Tuning an antibody Fv against a Leptospira SLBB domain protein

The target was an SLBB domain protein from Leptospira santarosai, or one domain of it: MVRSIFEPEPISASIRGNIVSPGVYRLHRGDTLEDLVRMAGGFKKPSSKEQDLDREILDGQAIELKE

The starting binder was an antibody Fv: VH: EVQLQQSGAELVKPGASVKLSCTASGFTFPSSAAHWVKQRPEQGLEWIGRIRMRSGRTRYDPKFQGKATITADTSSNSAYLQVSSLTSEDTAVYYCARRKGGFQGMAYWGQGTSVTVSS VL: DIQMTQTTSSLSASLGDRVTISCRASQDVSERLNWYQQKPDGTVKLLIYYTDDLQSGVPSRFSGSGSGTDYSLTISNLEQEDVATYFCQQYNFKGITFGGGTKLEIK

In silico complex, binder last:
Amino acid sequence: MVRSIFEPEPISASIRGNIVSPGVYRLHRGDTLEDLVRMAGGFKKPSSKEQDLDREILDGQAIELKE
Amino acid sequence: EVQLQQSGAELVKPGASVKLSCTASGFTFPSSAAHWVKQRPEQGLEWIGRIRMRSGRTRYDPKFQGKATITADTSSNSAYLQVSSLTSEDTAVYYCARRKGGFQGMAYWGQGTSVTVSS
Amino acid sequence: DIQMTQTTSSLSASLGDRVTISCRASQDVSERLNWYQQKPDGTVKLLIYYTDDLQSGVPSRFSGSGSGTDYSLTISNLEQEDVATYFCQQYNFKGITFGGGTKLEIK
């Protein structure tokens, strides 16, 4: 169905550590770490340079941000 | 080597719309985002928004919400910017740009596309 | 919204000089701050990312520094090819904003 291409499948992921609001978030396939961090209120303190904000989030993924 | 090739200059009338293109070569990451940036004459750079090439999901600066529409065609590795209801304020050079990584700035830039809105 | 201010809009210097271009953010950007060079022909190039990391292929006479709200780009041993406009840019998870630019001229 053509319309389903523009409404990506829902996924969920969890995030904890150097994050303001740790928890489980609903995302869409193709969303990235940047999207998850934004939903979770941002980093608690300056993040390391190693975080690739363009990395896609996988369904069921558990993200742990180094403190 | 990554290269971003933009479409040619546009001369358009007020009230019309324009659609600009940006085609990438040399990328191996279809999930990378394409960004659009505006520069009016004698002024600085303004971020318009970006599209994630793989998912088609967009994000816009609030100033451009409803004014700009960003789309993508992954088969041609192209991103597009449509600017609607053109006025003299839309006369600018429009750049596409892509980040290498999340903490690495926009490492790849197109050559820019000049849009002139003549009244 | 984070505003980026480059209070010096233009700067004139001599070949061989050291120049410093300043950029101030309206709030702490946690060193997520890039610098770009725009040549007179309109070509835009990334110079520095994450405050002080030099982009590949950029001469080492370019350097960045800063923290919090205050950042700077330093060009040592100024060369003719450095004639350009320099933009700072913050990138946080909320959005992207550029400074107004500082035009560098030789003479």

The site combined the target's acidic Asp31, Glu34, Asp35, Asp54 and Glu56 with a helical surface at Val37 and Arg38 and a loop around Lys49. Arginines from VH met the acids, VL Phe93 rested on the helix, and VL Tyr50 met the loop. Binder residues are marked VH or VL throughout, unmarked residues are the target's, and numbering is sequential along each chain. All structures and binding outcomes were computational estimates, and none was measured.

Step 1 combined VH Arg59Leu, VL Asn92Arg and VL Phe93Pro, and was predicted to be very harmful. VL Phe93 had lain against Val37 and Arg38, VH Arg59 had touched Arg38 despite their like charges, and VL Asn92 had grazed Glu34. The variant could not be placed reliably. Losing the aromatic ring was one plausible cause, since proline offers less surface and constrains the backbone.

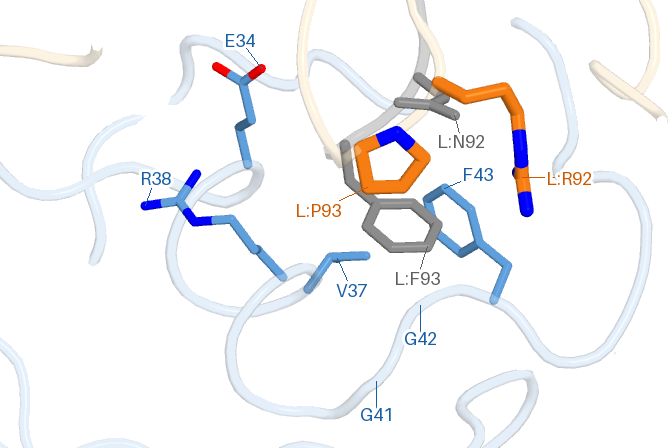
VL Phe93Pro and Asn92Arg on the earlier pose near Glu34, Val37 and Arg38, with old side chains gray, new ones orange and target residues blue. Throughout, dashed lines are the polar contacts of just the one model drawn; the text follows the consensus of the predictions, so the two can differ.

Step 2, with VH Arg54Ser, Arg59Asn and Arg99Lys, was disfavored by the calculation. VH Arg54 had formed a salt bridge with Glu56, and VH Arg99 had bridged Glu34 and Asp54. The new contacts were uncertain, but serine cannot form a salt bridge, and lysine lacks the broad guanidinium group that helps arginine span neighboring carboxylates.

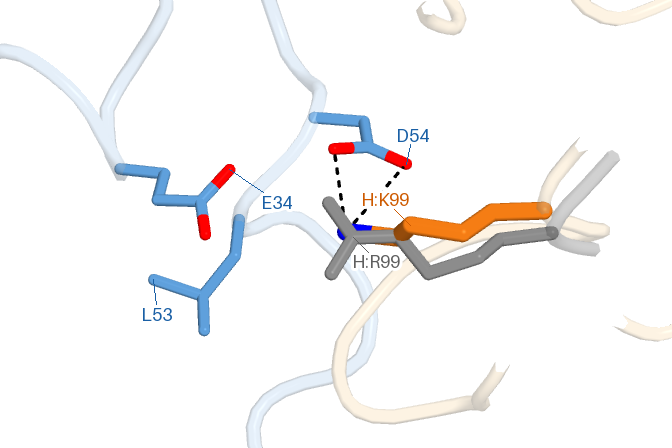
VH Arg99Lys beside Glu34, Leu53 and Asp54.

VH Arg50Trp, Arg99Lys and Gly102Tyr made up step 3, whose product was expected to be a much weaker binder. The replacements affected the VH Arg50 salt bridge to Asp35, the VH Arg99 bridges, and a hydrogen bond from the VH Gly102 backbone to Asp52. With no dependable pose, lost charge could not be distinguished from added bulk.

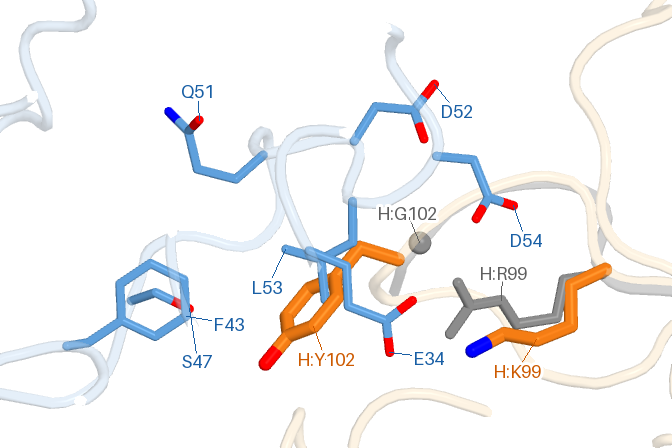
VH Gly102Tyr and Arg99Lys on the earlier pose, with Glu34, Asp52 and Asp54.

Step 4 tested VL Phe93Tyr alone, and it was predicted to be deleterious. Adding just a hydroxyl to the ring that covered Val37 and Arg38 left the binding geometry uncertain. This suggested a site with little room at the ring's tip, or no partner for a buried polar group.

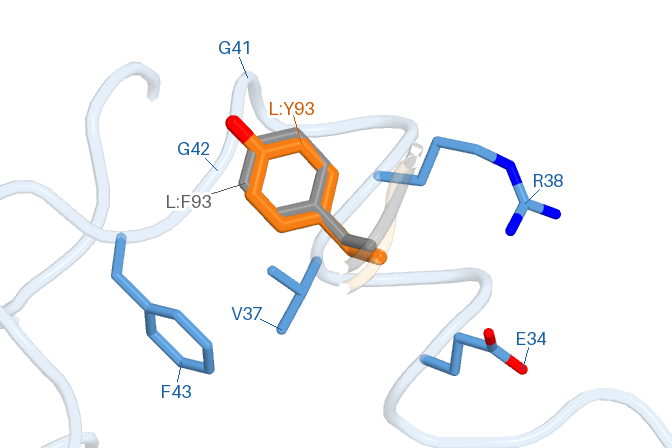
VL Phe93Tyr near Val37, Arg38 and Phe43.

In step 5, VH Arg99Gln, Gly102Pro and Phe103Val were strongly disfavored. This CDR-H3 set removed the charge facing Glu34 and Asp54, constrained the backbone that had bonded to Asp52, and shortened the side chain lying against Lys49, Gln51 and Leu53. No convincing complex emerged, and any of these could have contributed.

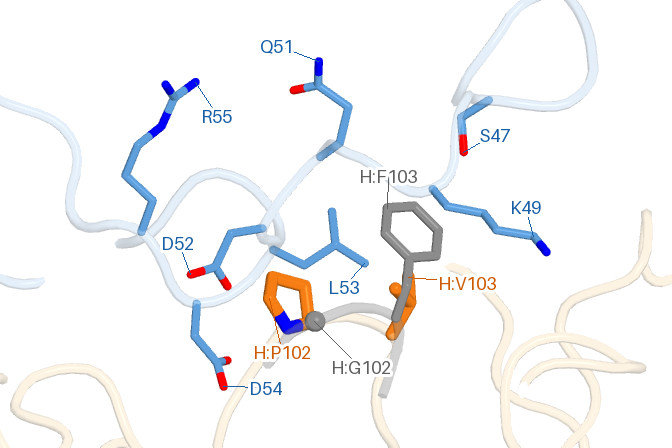
VH Phe103Val and Gly102Pro on the earlier pose, with Lys49, Gln51, Asp52 and Leu53.

Step 6 introduced VH Gly101Lys, which was predicted to be helpful. The glycine had only brushed Asp52 and Asp54, and the lysine hardly reached Asp52. Elsewhere, VH Phe29 settled against Asp54 and VH Gln104 against Leu53, while VH Phe103 lost its contacts. Direct contact did not explain the gain, which perhaps came from a rearranged loop or extra positive charge near an acidic surface. This variant became the incumbent, the best design so far.

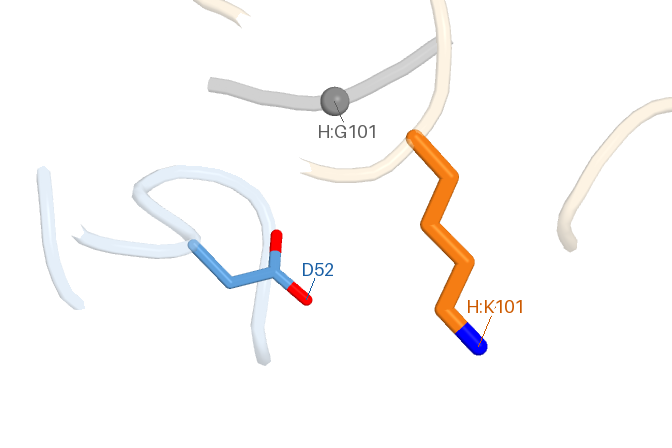
VH Gly101Lys beside Asp52.

With VH Arg52Lys, VH Arg99Trp and VL Tyr49Lys, the step 7 variant was predicted to bind far more weakly than the incumbent. VH Arg52 had hydrogen-bonded to Thr32 and paired with Glu34, Asp35 and Asp54, whereas the framework residue VL Tyr49 had scarcely met Glu50. The new arrangement was unresolved, though exchanging the VH Arg99 salt bridges for a bulky neutral ring was a likely cost.

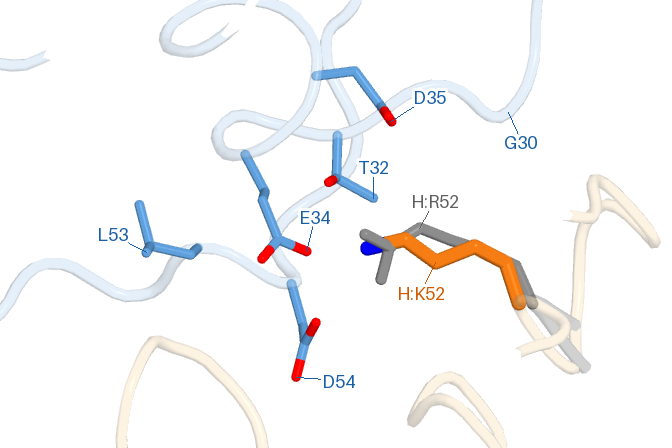
VH Arg52Lys on the earlier pose, with Thr32, Glu34, Asp35 and Asp54.

Step 8 brought VH Ser31His, VH Arg59Pro and VL Phe93His, and the calculation heavily disfavored them. In the incumbent, VH Ser31 bonded to the Asp54 backbone, VH Arg59 leaned on Arg38, and VL Phe93 nestled among Glu34, Val37, Arg38, Phe43 and Leu53. The variant had no trustworthy pose. Histidine may have been too polar for that niche, and proline may have distorted CDR-H2.

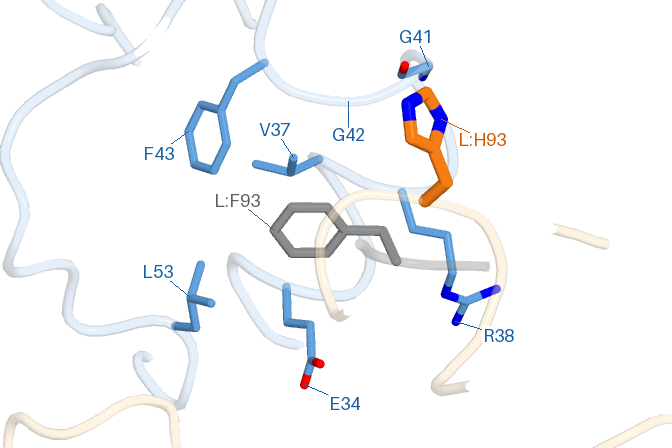
VL Phe93His among Glu34, Val37, Arg38, Phe43 and Leu53.

Step 9 joined VH Ala33Ser, Ser55Asn and Phe103Met, a combination predicted to be beneficial. VH Ser55 had simply touched Gly30. The asparagine kept that contact, reached Pro8, and hydrogen-bonded to Asp31 and the Arg29 backbone. Neither of the other positions contacted the target steadily before or after, so the longer amide side chain was the likeliest contributor, though it was not tested alone. All three replacements were carried forward, despite lost salt bridges from VH Arg52 to Asp54 and VH Arg99 to Glu34.

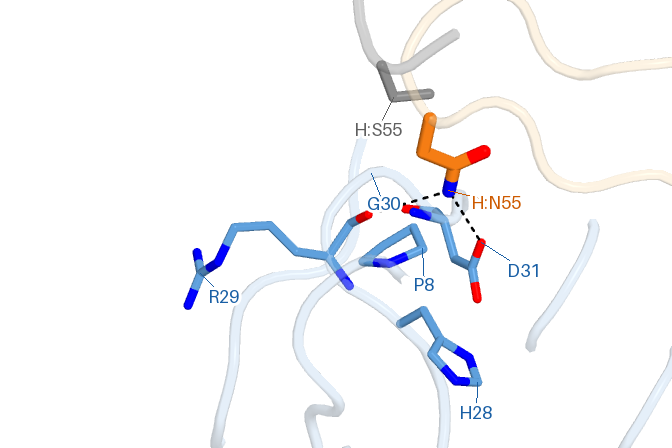
VH Ser55Asn near Pro8, Arg29, Gly30 and Asp31.

VH Arg54Lys, VH Arg59Gln and VL Tyr50Glu followed in step 10 and were predicted to be highly deleterious. The binder shifted, and VH Lys54 paired with Glu56 where the arginine had touched Gly30. However, VH Gln59 nearly lost contact with Arg38, and VL Glu50, while bonding to Lys49, gave up the tyrosine's hydrogen bond to the Ser47 backbone. A new salt bridge and one less like-charge pair were apparently insufficient compensation.

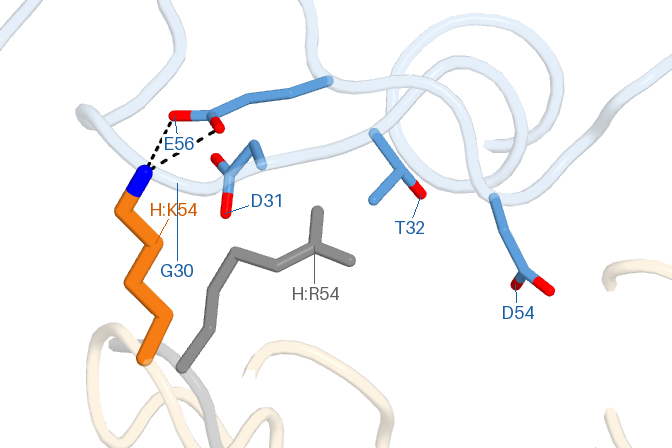
VH Arg54Lys near Gly30, Asp54 and Glu56.

Step 11 made the single replacement VH Arg52Glu, and much weaker binding was predicted. The arginine had rested on Thr32 and paired with Glu34 and Asp35. Although the variant's position was uncertain, repulsion between the new carboxylate and those acids was the natural inference.

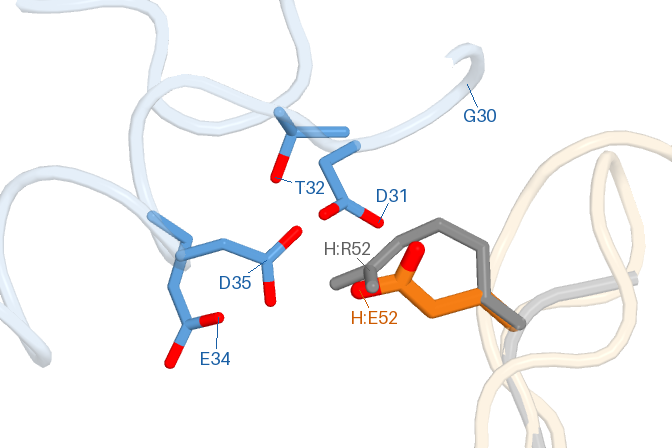
VH Arg52Glu on the earlier pose, with Thr32, Glu34 and Asp35.

Step 12 combined VH Arg52Asn, VH Arg57Lys and VL Ser30Ile, and was expected to give a stronger binder. In a shifted pose, VH Asn52 bonded to the Gly30 backbone in place of the old salt bridges, while VH Arg59 and VH Arg99 took up Glu34. VH Lys57 preserved the hydrogen bond to His28 and salt bridge to Asp31. Where VL Ser30 had merely skimmed Pro46, isoleucine laid nonpolar surface against Phe43, Lys45 and Pro46. The variant became the incumbent, showing that VH Arg52 was dispensable in this combination, perhaps because other arginines covered the acids.

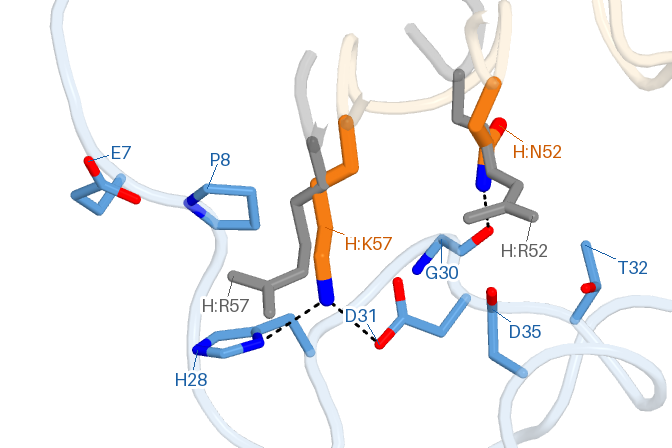
VH Arg57Lys and Arg52Asn near His28, Gly30, Asp31 and Asp35.

Step 13, comprising VH Phe29Tyr, VL Arg32Met and VL Tyr50Asn, was predicted to be roughly neutral. Neither ring at VH position 29 held a steady contact, and VL Met32 lay against Phe43 as the arginine had. VL Asn50 lost the tyrosine's bonds to Ser47 and its packing against Lys49, while VL Tyr91 gained a hydrogen bond to Glu34. Gains and losses may have cancelled, and the incumbent stayed.

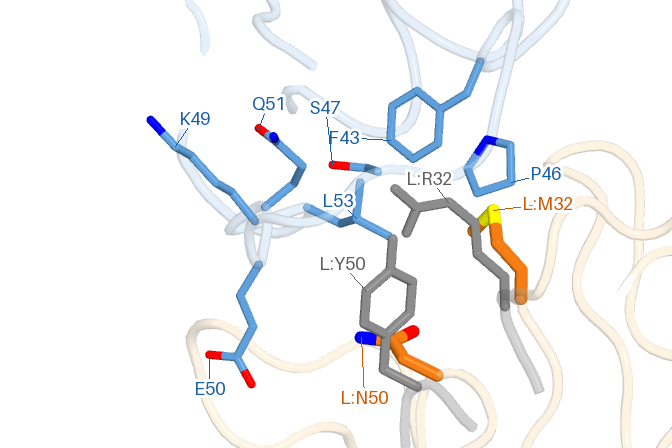
VL Tyr50Asn and Arg32Met with Phe43, Ser47, Lys49 and Glu50.

In step 14, VH Arg54Lys, Asn55Arg and Arg99Ser were predicted to be harmful. The binder moved, and VH Arg55 found Glu56 but lacked the asparagine's hydrogen bonds to Arg29 and Asp31. VH Lys54 lost the contacts with Gly30, Asp54 and Glu56, and VH Ser99 let go of Glu34 and Asp54. New pairings, including VH Arg50 with Glu34, seemingly failed to repay these losses.

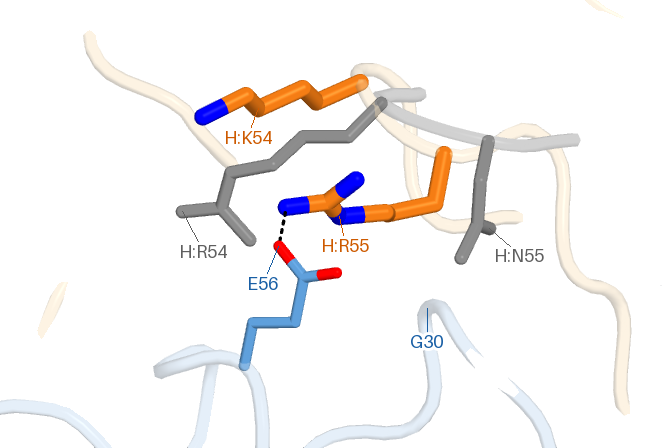
VH Asn55Arg and Arg54Lys near Gly30 and Glu56, with the old binder laid onto the new pose.

Step 15 brought together VH Phe29Tyr, VH Met106Tyr and VL Arg32Met, and the variant was predicted to bind more tightly. This time VH Tyr29 lay against Asp52 and Asp54, hydrogen-bonding to Asp52 and the backbone of Asp54 and Arg55, a polar setting suited to its hydroxyl. VL Met32 kept the Phe43 contact, and VH position 106 had no steady contact before or after. Since step 13 shared two of these replacements, the difference presumably arose from retaining VL Tyr50, an indirect effect of VH Tyr106, or both. The whole set was kept.

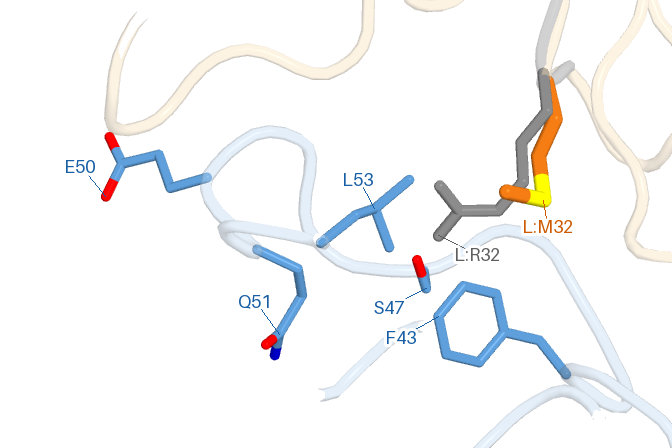
VL Arg32Met near Phe43, Ser47 and Leu53.

Step 16 tried VH Asn55Phe, VL Tyr50His and VL Gly95Lys, which were strongly disfavored by the calculation. VH Phe55 touched Arg29, Gly30 and Glu56, but its ring could not reproduce the amide's hydrogen bonds. VL His50 retained the Ser47 backbone bond and Lys49 contact, and VL position 95 stayed at the fringe of Arg38. VH Lys57 also lost its bond to His28, making disruption of CDR-H2 the most plausible explanation.

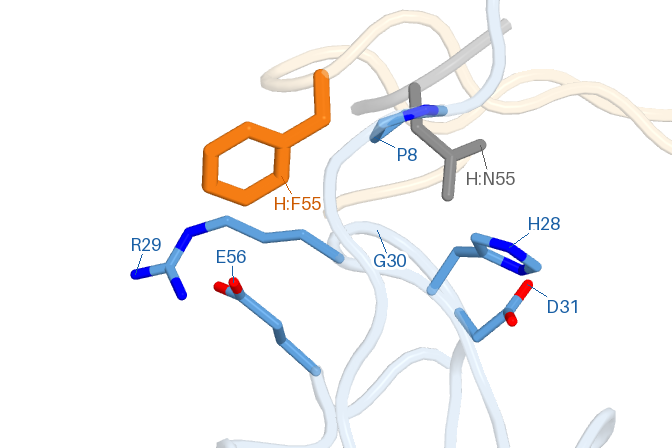
VH Asn55Phe near Arg29, Gly30, Asp31 and Glu56.

The best design overall came from step 15: VH: EVQLQQSGAELVKPGASVKLSCTASGFTYPSSSAHWVKQRPEQGLEWIGRINMRNGKTRYDPKFQGKATITADTSSNSAYLQVSSLTSEDTAVYYCARRKKGMQGYAYWGQGTSVTVSS VL: DIQMTQTTSSLSASLGDRVTISCRASQDVIEMLNWYQQKPDGTVKLLIYYTDDLQSGVPSRFSGSGSGTDYSLTISNLEQEDVATYFCQQYNFKGITFGGGTKLEIK

It carried VH Phe29Tyr, Ala33Ser, Arg52Asn, Ser55Asn, Arg57Lys, Gly101Lys, Phe103Met and Met106Tyr, together with VL Ser30Ile and Arg32Met. Its interface was modelled with confidence, and it was predicted to bind far more tightly than the starting Fv.

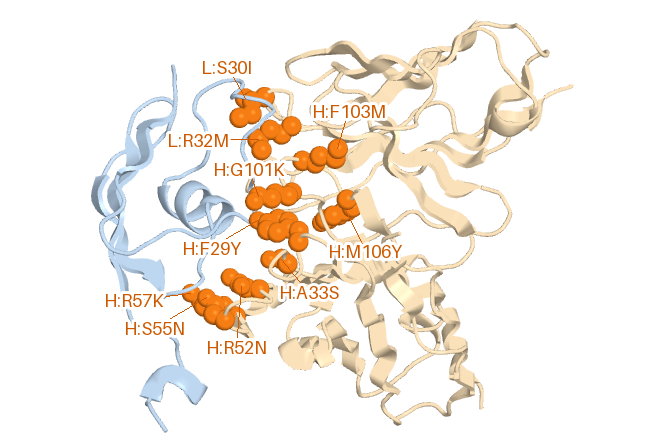
The whole final complex, with the target pale blue, the binder pale orange, and side chains that differ from the start as orange spheres.

Taken together, the predictions favored positive side chains facing the target's acids: VH Arg99 at Glu34 and Asp54, VH Arg50 and VH Arg59 at Asp35, VH Lys57 at Asp31, and VH Arg54 at Glu56, with VH Lys101 nearby. Around these they favored neutral hydrogen-bonding groups that reached the target's backbone, namely asparagine at VH 52 and 55 and tyrosine at VH 29 and VL 50. The surface around Val37, Phe43 and Pro46 suited nonpolar side chains, with VL Phe93 joined by VL Ile30 and VL Met32.

The clearest things to avoid, each disfavored on its own, were an acid at VH 52 and a hydroxyl on the VL Phe93 ring. Every set that replaced VH Arg99, VH Arg59, VH Arg54 or VH Asn55 was also disfavored, so the predictions supported keeping them, although none of those replacements was tested alone.